# Interface mutations in a nanobody against a bacterial anti-sigma factor antagonist

The site on this bacterial anti-sigma factor antagonist mixes helical leucines and isoleucines with serines, charged side chains and exposed backbone. A binder has to cover the hydrophobic surface while compensating any polar groups that it cuts off from water. All structures and binding outcomes described here are computed, and none comes from an assay.

Target sequence: MAELNIKERQAGDVVILDMGGRITIGEGSVTLRTAIRRLLEEGKKRILLNLAGVGYIDSSGIGELVSSYTAIGKEGGQLKLLNLTQKLQDLLAITKLLTVFDVYESETEALNSYK

Starting nanobody: EVQLVESGGGLVQPGGSLTLSCAASGFTIIGFILAWYRQAPGKKRELVAGIVDEDWSFYMDSVKGRFTISRDNAKNSVYLQMNSLRAEDTAVYYCAAIGLEDDKLVAYWGQGTLVTVSS

Computed backbone of the complex, before any changes:
Amino acid sequence: MAELNIKERQAGDVVILDMGGRITIGEGSVTLRTAIRRLLEEGKKRILLNLAGVGYIDSSGIGELVSSYTAIGKEGGQLKLLNLTQKLQDLLAITKLLTVFDVYESETEALNSYK
Amino acid sequence: EVQLVESGGGLVQPGGSLTLSCAASGFTIIGFILAWYRQAPGKKRELVAGIVDEDWSFYMDSVKGRFTISRDNAKNSVYLQMNSLRAEDTAVYYCAAIGLEDDKLVAYWGQGTLVTVSS
């Protein structure tokens, strides 16, 4: 499986991160953490993670999602999730972590939620 | 062979403490969310506490401040420290490891250990 790659887009004042590959201990989690830290340093506080291309995530990757959510929230911003696979949605549901995140299946709806 | 084996349950008085242990074999707990669930007689199984990594854990409201979940990846184990136990904490406690393998949800469960809180 490929390591995590992130492609950045901008829609108004929302930064969209199109993610593909794996969010795991080591390189995948570091890649996500580094991207979030840079965006926050640039003053970007409305961040949408598009997870459609994420085929694998482990507990370290989930920890990184939670850490990113918390970090953005501390800066007065909002982290939201788009296009969870059914398997990831099921994992977050059984662990009650689905209640932590705002999750969307439509990019348009997600973008509108920031207004 | 994948196994989770709980230990440490028993009879304890209200206000007392117990430490539950769960040892995993046949797989590494690294990469899994670890959790404790409990089921009281006649009730649905409920999440008690979970731990995503060594720095992030979460608890149901009724146990916050009394219970602490921890993991030891080197020992392939997860623990639940239970303090200030109440009669309502009486239940069979189950250890679970929950994750994704090859894009499939995987949940491993232990057989449970009974905790009884009674005078």

Numbering is sequential along each chain and follows no antibody scheme. Each mutant is compared with the parent sequence, the best design up to that point.

## 1. G31T

Gly31 in the binder's CDR1 forms a backbone-to-backbone hydrogen bond with target Ser59. With threonine here, predicted affinity increases, and the mutant becomes the parent sequence.

Thr31 keeps that bond, adds another from its backbone to Ser59, and rests against target Ile25 and Asp58. Binder Ile30 also engages Ile25 and Ser59, although binder Tyr37 loses its bond to the target Ile94 backbone. The small side chain probably covers surface that glycine leaves open.

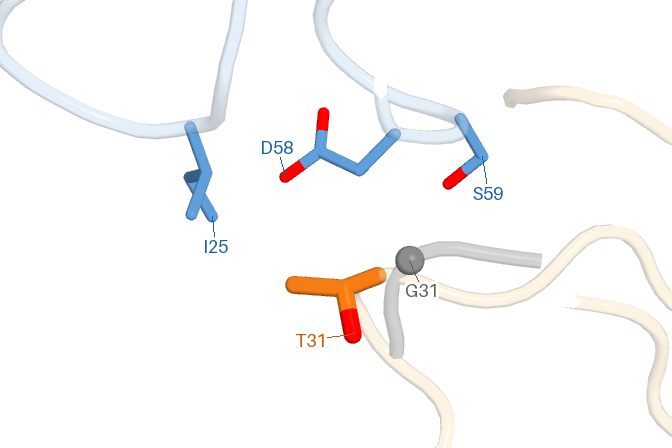
G31T, with the old residue in gray, the new one in orange, and target Ile25, Asp58 and Ser59 in blue. In every panel, a dashed line is a polar contact in that particular model; the text goes by what most predictions agree on, which may be fewer bonds.

## 2. L105F

Phenylalanine replaces CDR3 Leu105, which lies against target Asp90. Predicted affinity decreases sharply, and no reliable binding mode emerges. A rigid ring may be too bulky beside this target helix.

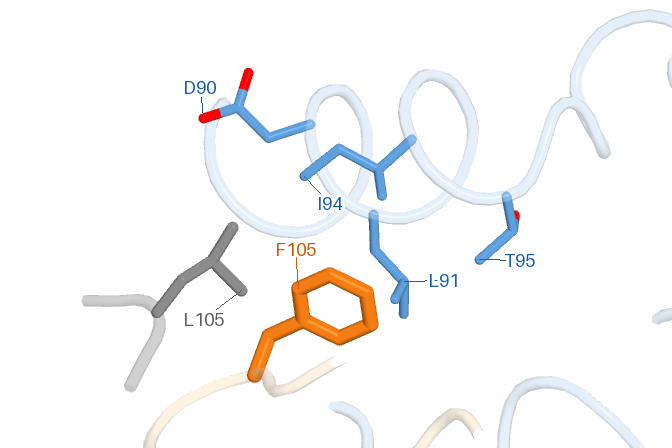
L105F beside target Asp90, Leu91, Ile94 and Thr95.

## 3. L100Y

CDR3 Leu100, in contact with target Tyr56, Ile57 and Leu91, becomes tyrosine. The result is a large decrease in predicted affinity, with the nanobody's placement left uncertain. One possibility is that the ring pushes its hydroxyl into a mostly nonpolar space without a partner.

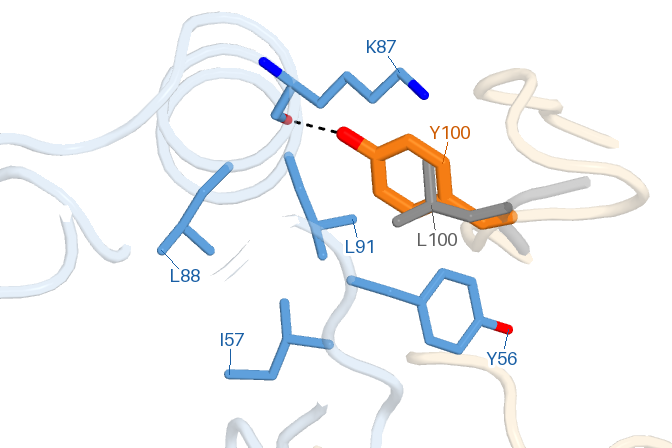
L100Y among target Tyr56, Ile57, Lys87, Leu88 and Leu91.

## 4. T31V, F32M and V52T

In the parent sequence, Thr31 touches target Ile25 and Asp58, Thr31 and Phe32 bond to target Ser59 through their backbones, and CDR2 Val52 meets target Ser59, Ile62 and Thr95. Mutating all three greatly decreases predicted affinity and leaves no dependable model of the complex. A hydroxyl beside hydrophobic Ile62 could be costly, but the effects cannot be separated.

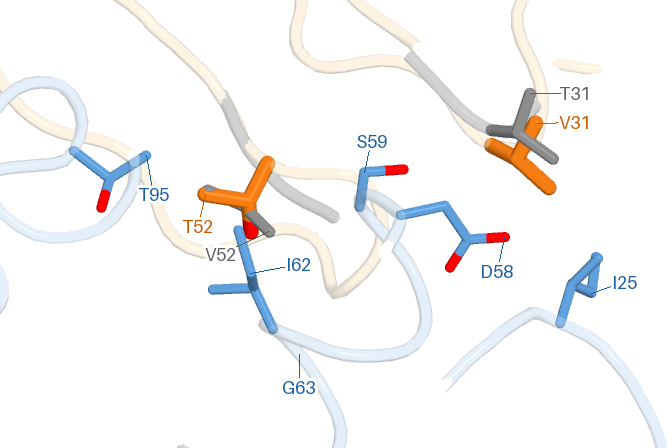
V52T and T31V laid onto the parent's pose, with target Ile25, Asp58, Ser59, Ile62, Gly63 and Thr95.

## 5. L105I

Binder Leu105, next to target Asp90, is exchanged for its isomer. Predicted affinity decreases steeply, and the binding geometry is unresolved. Since phenylalanine also fares badly, leucine's particular shape may matter, perhaps for the CDR3 conformation. Its modest target contact does not explain so large an effect.

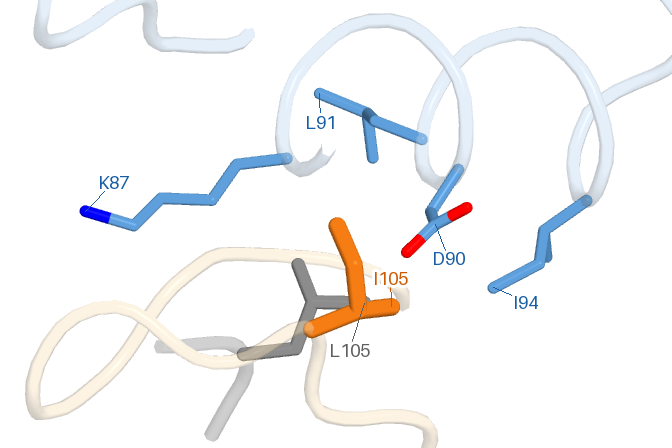
L105I near target Lys87, Asp90, Leu91 and Ile94.

## 6. Y59R

Arginine replaces CDR2 Tyr59, which only grazes target Lys96. A large decrease in predicted affinity follows, without a trustworthy bound structure. Repulsion from the lysine or disturbed packing within the nanobody is conceivable, but the contacts offer little explanation.

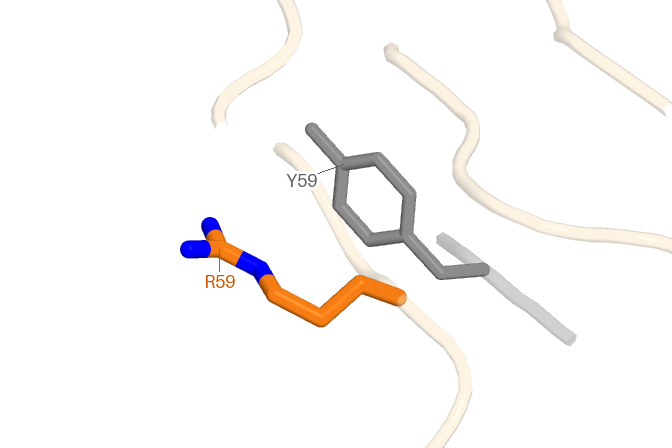
Y59R, with no target residue near enough to be drawn.

## 7. I33W

CDR1 Ile33 sits against target Ser59, Leu91 and Thr95. Tryptophan in its place decreases predicted affinity greatly, and the nanobody cannot be positioned with confidence. The indole probably needs more room than these residues leave.

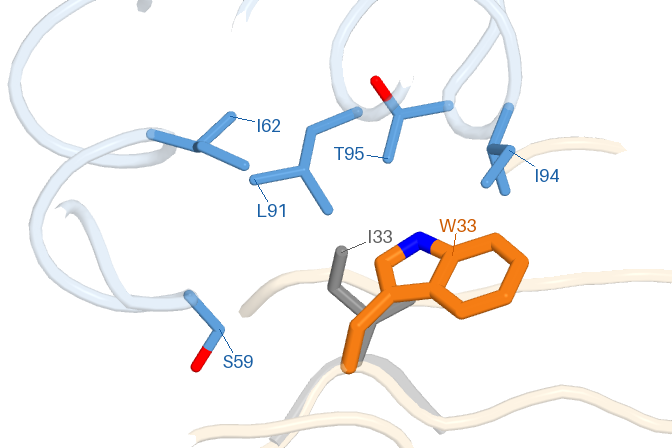
I33W laid onto the parent's pose, with target Ser59, Ile62, Leu91, Ile94 and Thr95.

## 8. L100F

Phenylalanine replaces binder Leu100, which touches target Tyr56, Ile57 and Leu91. Predicted affinity is essentially unchanged, so the parent sequence keeps leucine. The ring retains Tyr56 and Leu91 and trades Ile57 for target Lys87. Its acceptance suggests that the hydroxyl is the liability in L100Y.

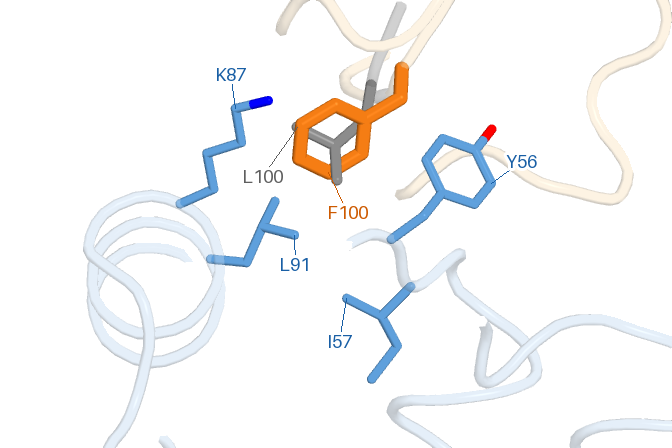
L100F with target Tyr56, Ile57, Lys87 and Leu91.

## 9. I33E

Binder Ile33, lying against target Ser59, Leu91 and Thr95, becomes glutamate. Predicted affinity decreases severely, and no convincing complex is obtained. Burying an unpaired carboxylate is the likely cost. Together with I33W, this points to a need for a compact, nonpolar side chain.

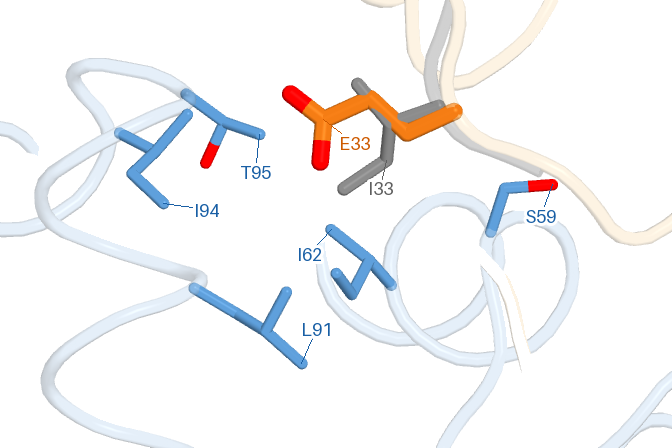
I33E laid onto the parent's pose, with target Ser59, Ile62, Leu91, Ile94 and Thr95.

## 10. F58Y

This mutation adds a hydroxyl to CDR2 Phe58, whose ring contacts target Ile94, Thr95 and Lys96. Predicted affinity increases, and F58Y joins G31T in the parent sequence.

Tyr58 hydrogen-bonds to the Thr95 backbone and lies against Thr95 and target Leu97. Binder Tyr37 regains its bond to the Ile94 backbone, while binder Val52 loses touch with target Ser59 and Thr95. The hydroxyl plausibly helps because it finds a backbone partner while the ring still covers nonpolar surface.

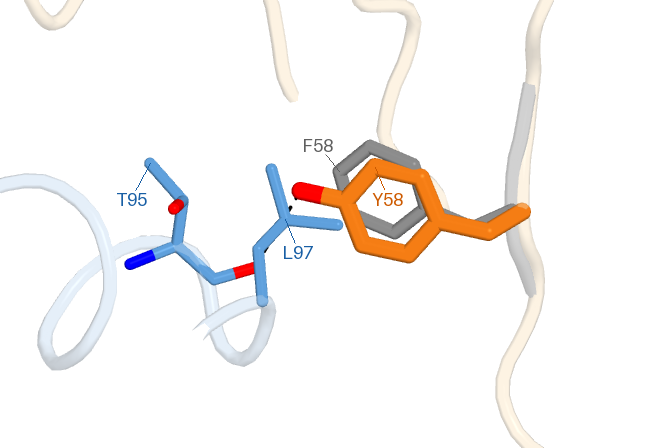
F58Y with target Thr95 and Leu97, the old binder laid onto the new pose.

## 11. I30Y, T31Y and V52T

Binder Ile30 and Thr31 touch target Ile25 and Asp58, respectively, and both bond to target Ser59 through their backbones. Binder Val52 contacts target Ile62. The triple mutant shows a large decrease in predicted affinity and has no well-defined orientation. Adjacent tyrosines may crowd CDR1 away from Ser59, though V52T, shared with mutant 4 and never tested alone, could also be responsible.

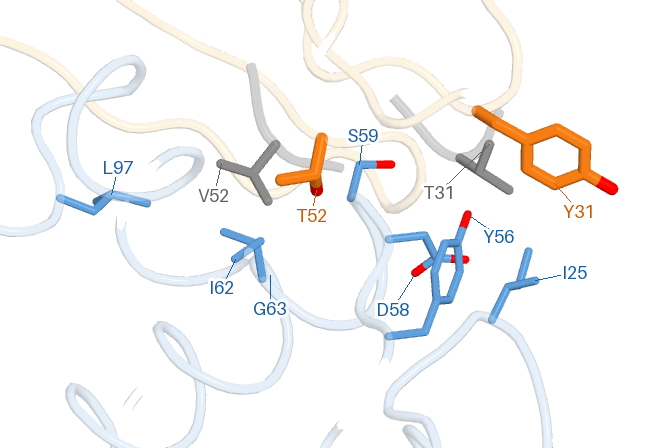
V52T and T31Y with target Ile25, Tyr56, Asp58, Ser59, Ile62, Gly63 and Leu97.

## 12. Y58I, D102A and L105M

Binder Tyr58 bonds to the target Thr95 backbone and touches Leu97. In CDR3, Asp102 brushes target Tyr56 and Leu105 meets target Leu91. With all three replaced, predicted affinity decreases sharply, and the modelled arrangement is unreliable. Isoleucine cannot supply tyrosine's hydrogen bond, and position 105 is sensitive in mutants 2 and 5, so several causes are plausible.

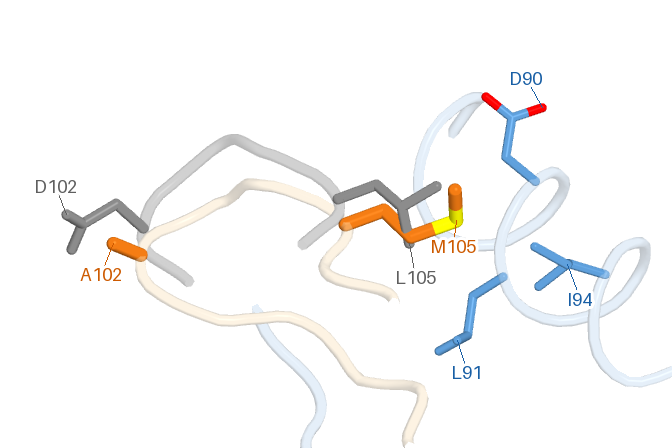
L105M and D102A with target Asp90, Leu91 and Ile94.

## 13. L100F

This mutation recurs in the parent sequence carrying Tyr58, where Leu100 contacts target Tyr56, Lys87 and Leu91 and bonds to Tyr56 through its backbone. Predicted affinity again stays about level, and leucine is retained.

Phe100 touches the same residues plus target Ile57, and binder Asp103 forms a salt bridge with target Arg22. The added contacts bring no evident benefit, perhaps because desolvation offsets them.

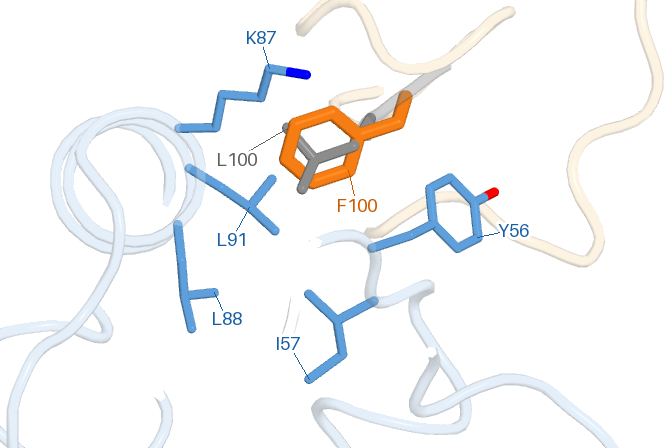
L100F among target Tyr56, Ile57, Lys87, Leu88 and Leu91.

## 14. V52I, I98L and E101D

Binder Val52 touches target Ile62. In CDR3, Ile98 lies against target Leu91 and Thr95, and Glu101 has marginal contact with target Tyr56. Together the mutations increase predicted affinity, and all three enter the parent sequence.

Ile52 spans target Ile62 and Leu97, Leu98 covers target Ile94 and Thr95, and Asp101 makes no persistent contact. Binder Trp56 leaves Leu97 and gains a hydrogen bond to the target Gly63 backbone, while binder Leu100 loses its bond to target Tyr56. A closer hydrophobic fit is a reasonable explanation, but no single mutation can be credited.

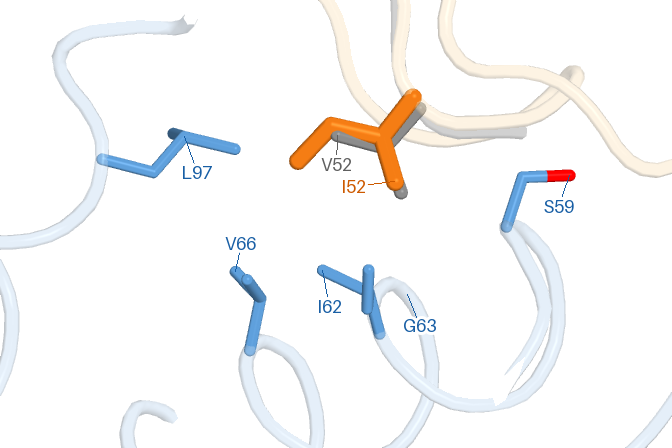
V52I with target Ser59, Ile62, Gly63, Val66 and Leu97.

## 15. F32L, Y58F and G99R

Binder Phe32 and Gly99 only skim target Ser59 and Leu91, respectively, whereas binder Tyr58 bonds to the target Thr95 backbone. Predicted affinity decreases greatly in this mutant.

The nanobody shifts. Its Leu32 backbone bonds to Ser59, and Arg99 bonds to target Tyr56 and touches target Asp58. However, Phe58 lacks the bond to Thr95, and binder Tyr37 loses its bond to target Ile94. Reversing F58Y probably contributes, and arginine in place of glycine may displace CDR3.

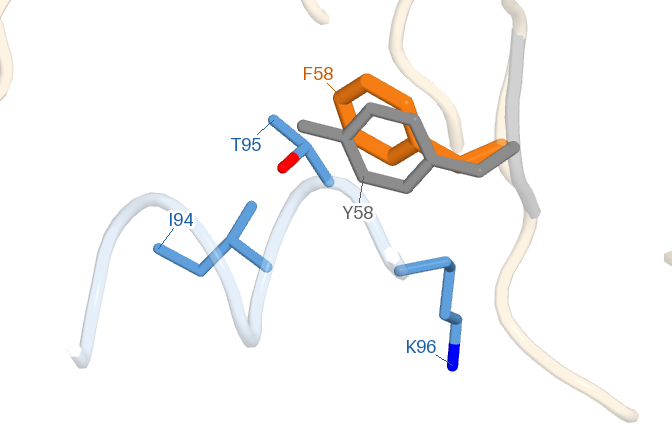
Y58F with target Ile94, Thr95 and Lys96, the old binder laid onto the new pose.

## 16. I33V, W56F and L100F

Binder Ile33 contacts target Ile62 and Thr95. CDR2 Trp56 lies along target Gly63, Val66, Ser67 and Thr70, bonding to Ser67 and the Gly63 backbone. Binder Leu100 meets target Tyr56, Lys87, Leu88 and Leu91. The combined mutations decrease predicted affinity.

Val33 trades Ile62 for target Ser59, Phe56 keeps only Val66, and Phe100 loses Leu88. Because L100F is neutral in earlier parents, the smaller side chains at binder positions 33 and 56 are the likelier causes.

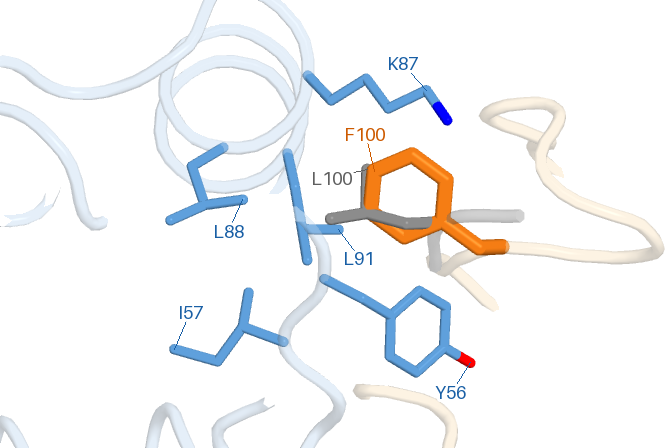
L100F beside target Tyr56, Ile57, Lys87, Leu88 and Leu91.

## 17. L100W

Tryptophan replaces binder Leu100, which is set among target Tyr56, Lys87, Leu88 and Leu91. Predicted affinity decreases by a wide margin. Trp100 loses Leu88 but keeps the others and bonds to the target Ile57 backbone. These contacts hardly account for the loss, although the indole may be too large to seat without strain.

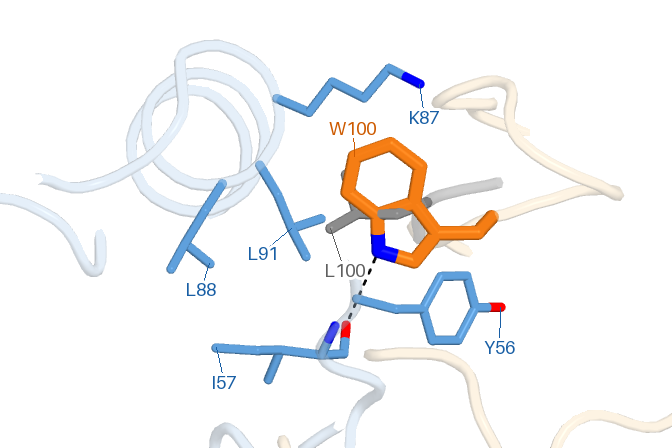
L100W with target Tyr56, Ile57, Lys87, Leu88 and Leu91.

## What the predictions favor

The best design is mutant 14, which carries G31T, V52I, F58Y, I98L and E101D. Its predicted affinity is far higher than that of the starting nanobody, and its interface is modelled with confidence.

Final sequence: EVQLVESGGGLVQPGGSLTLSCAASGFTIITFILAWYRQAPGKKRELVAGIIDEDWSYYMDSVKGRFTISRDNAKNSVYLQMNSLRAEDTAVYYCAALGLDDDKLVAYWGQGTLVTVSS

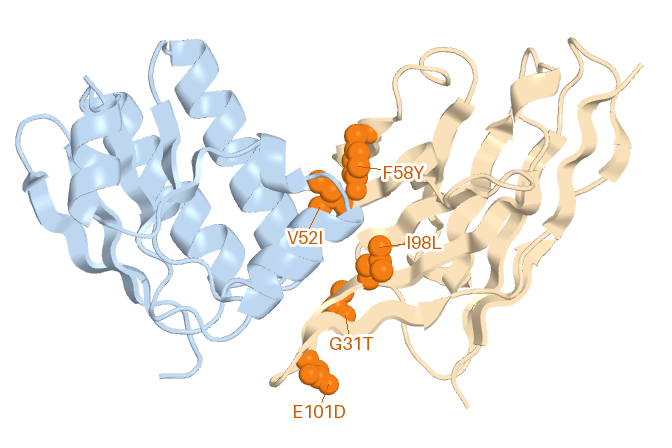
The final complex, with the target in pale blue, the binder in pale orange, and side chains that differ from the start as orange spheres.

The predictions favor medium-sized aliphatic side chains over the target's hydrophobic surface. Binder Ile33, Ile52 and Leu98 together cover target Ile62, Ile94, Thr95 and Leu97, while binder Leu100 and Leu105 meet at target Leu91. Position 100 accepts leucine or phenylalanine, whereas leucine fares best of the residues tried at 105.

Around this core, the favored polar groups have defined partners. The backbone of binder Ile30 and Thr31 holds target Ser59, with threonine preferred to glycine at 31. Binder Tyr37 and Tyr58 bond to the target backbone at Ile94 and Thr95, and binder Trp56 combines broad helix contact with bonds to target Gly63 and Ser67.

On the binder, the predictions argue against a large ring or negative charge at 33, arginine at 59, tyrosine or tryptophan at 100, and phenylalanine or isoleucine at 105. Overall, they favor a closely fitted nonpolar core, with hydroxyls placed where the target offers a hydrogen bond.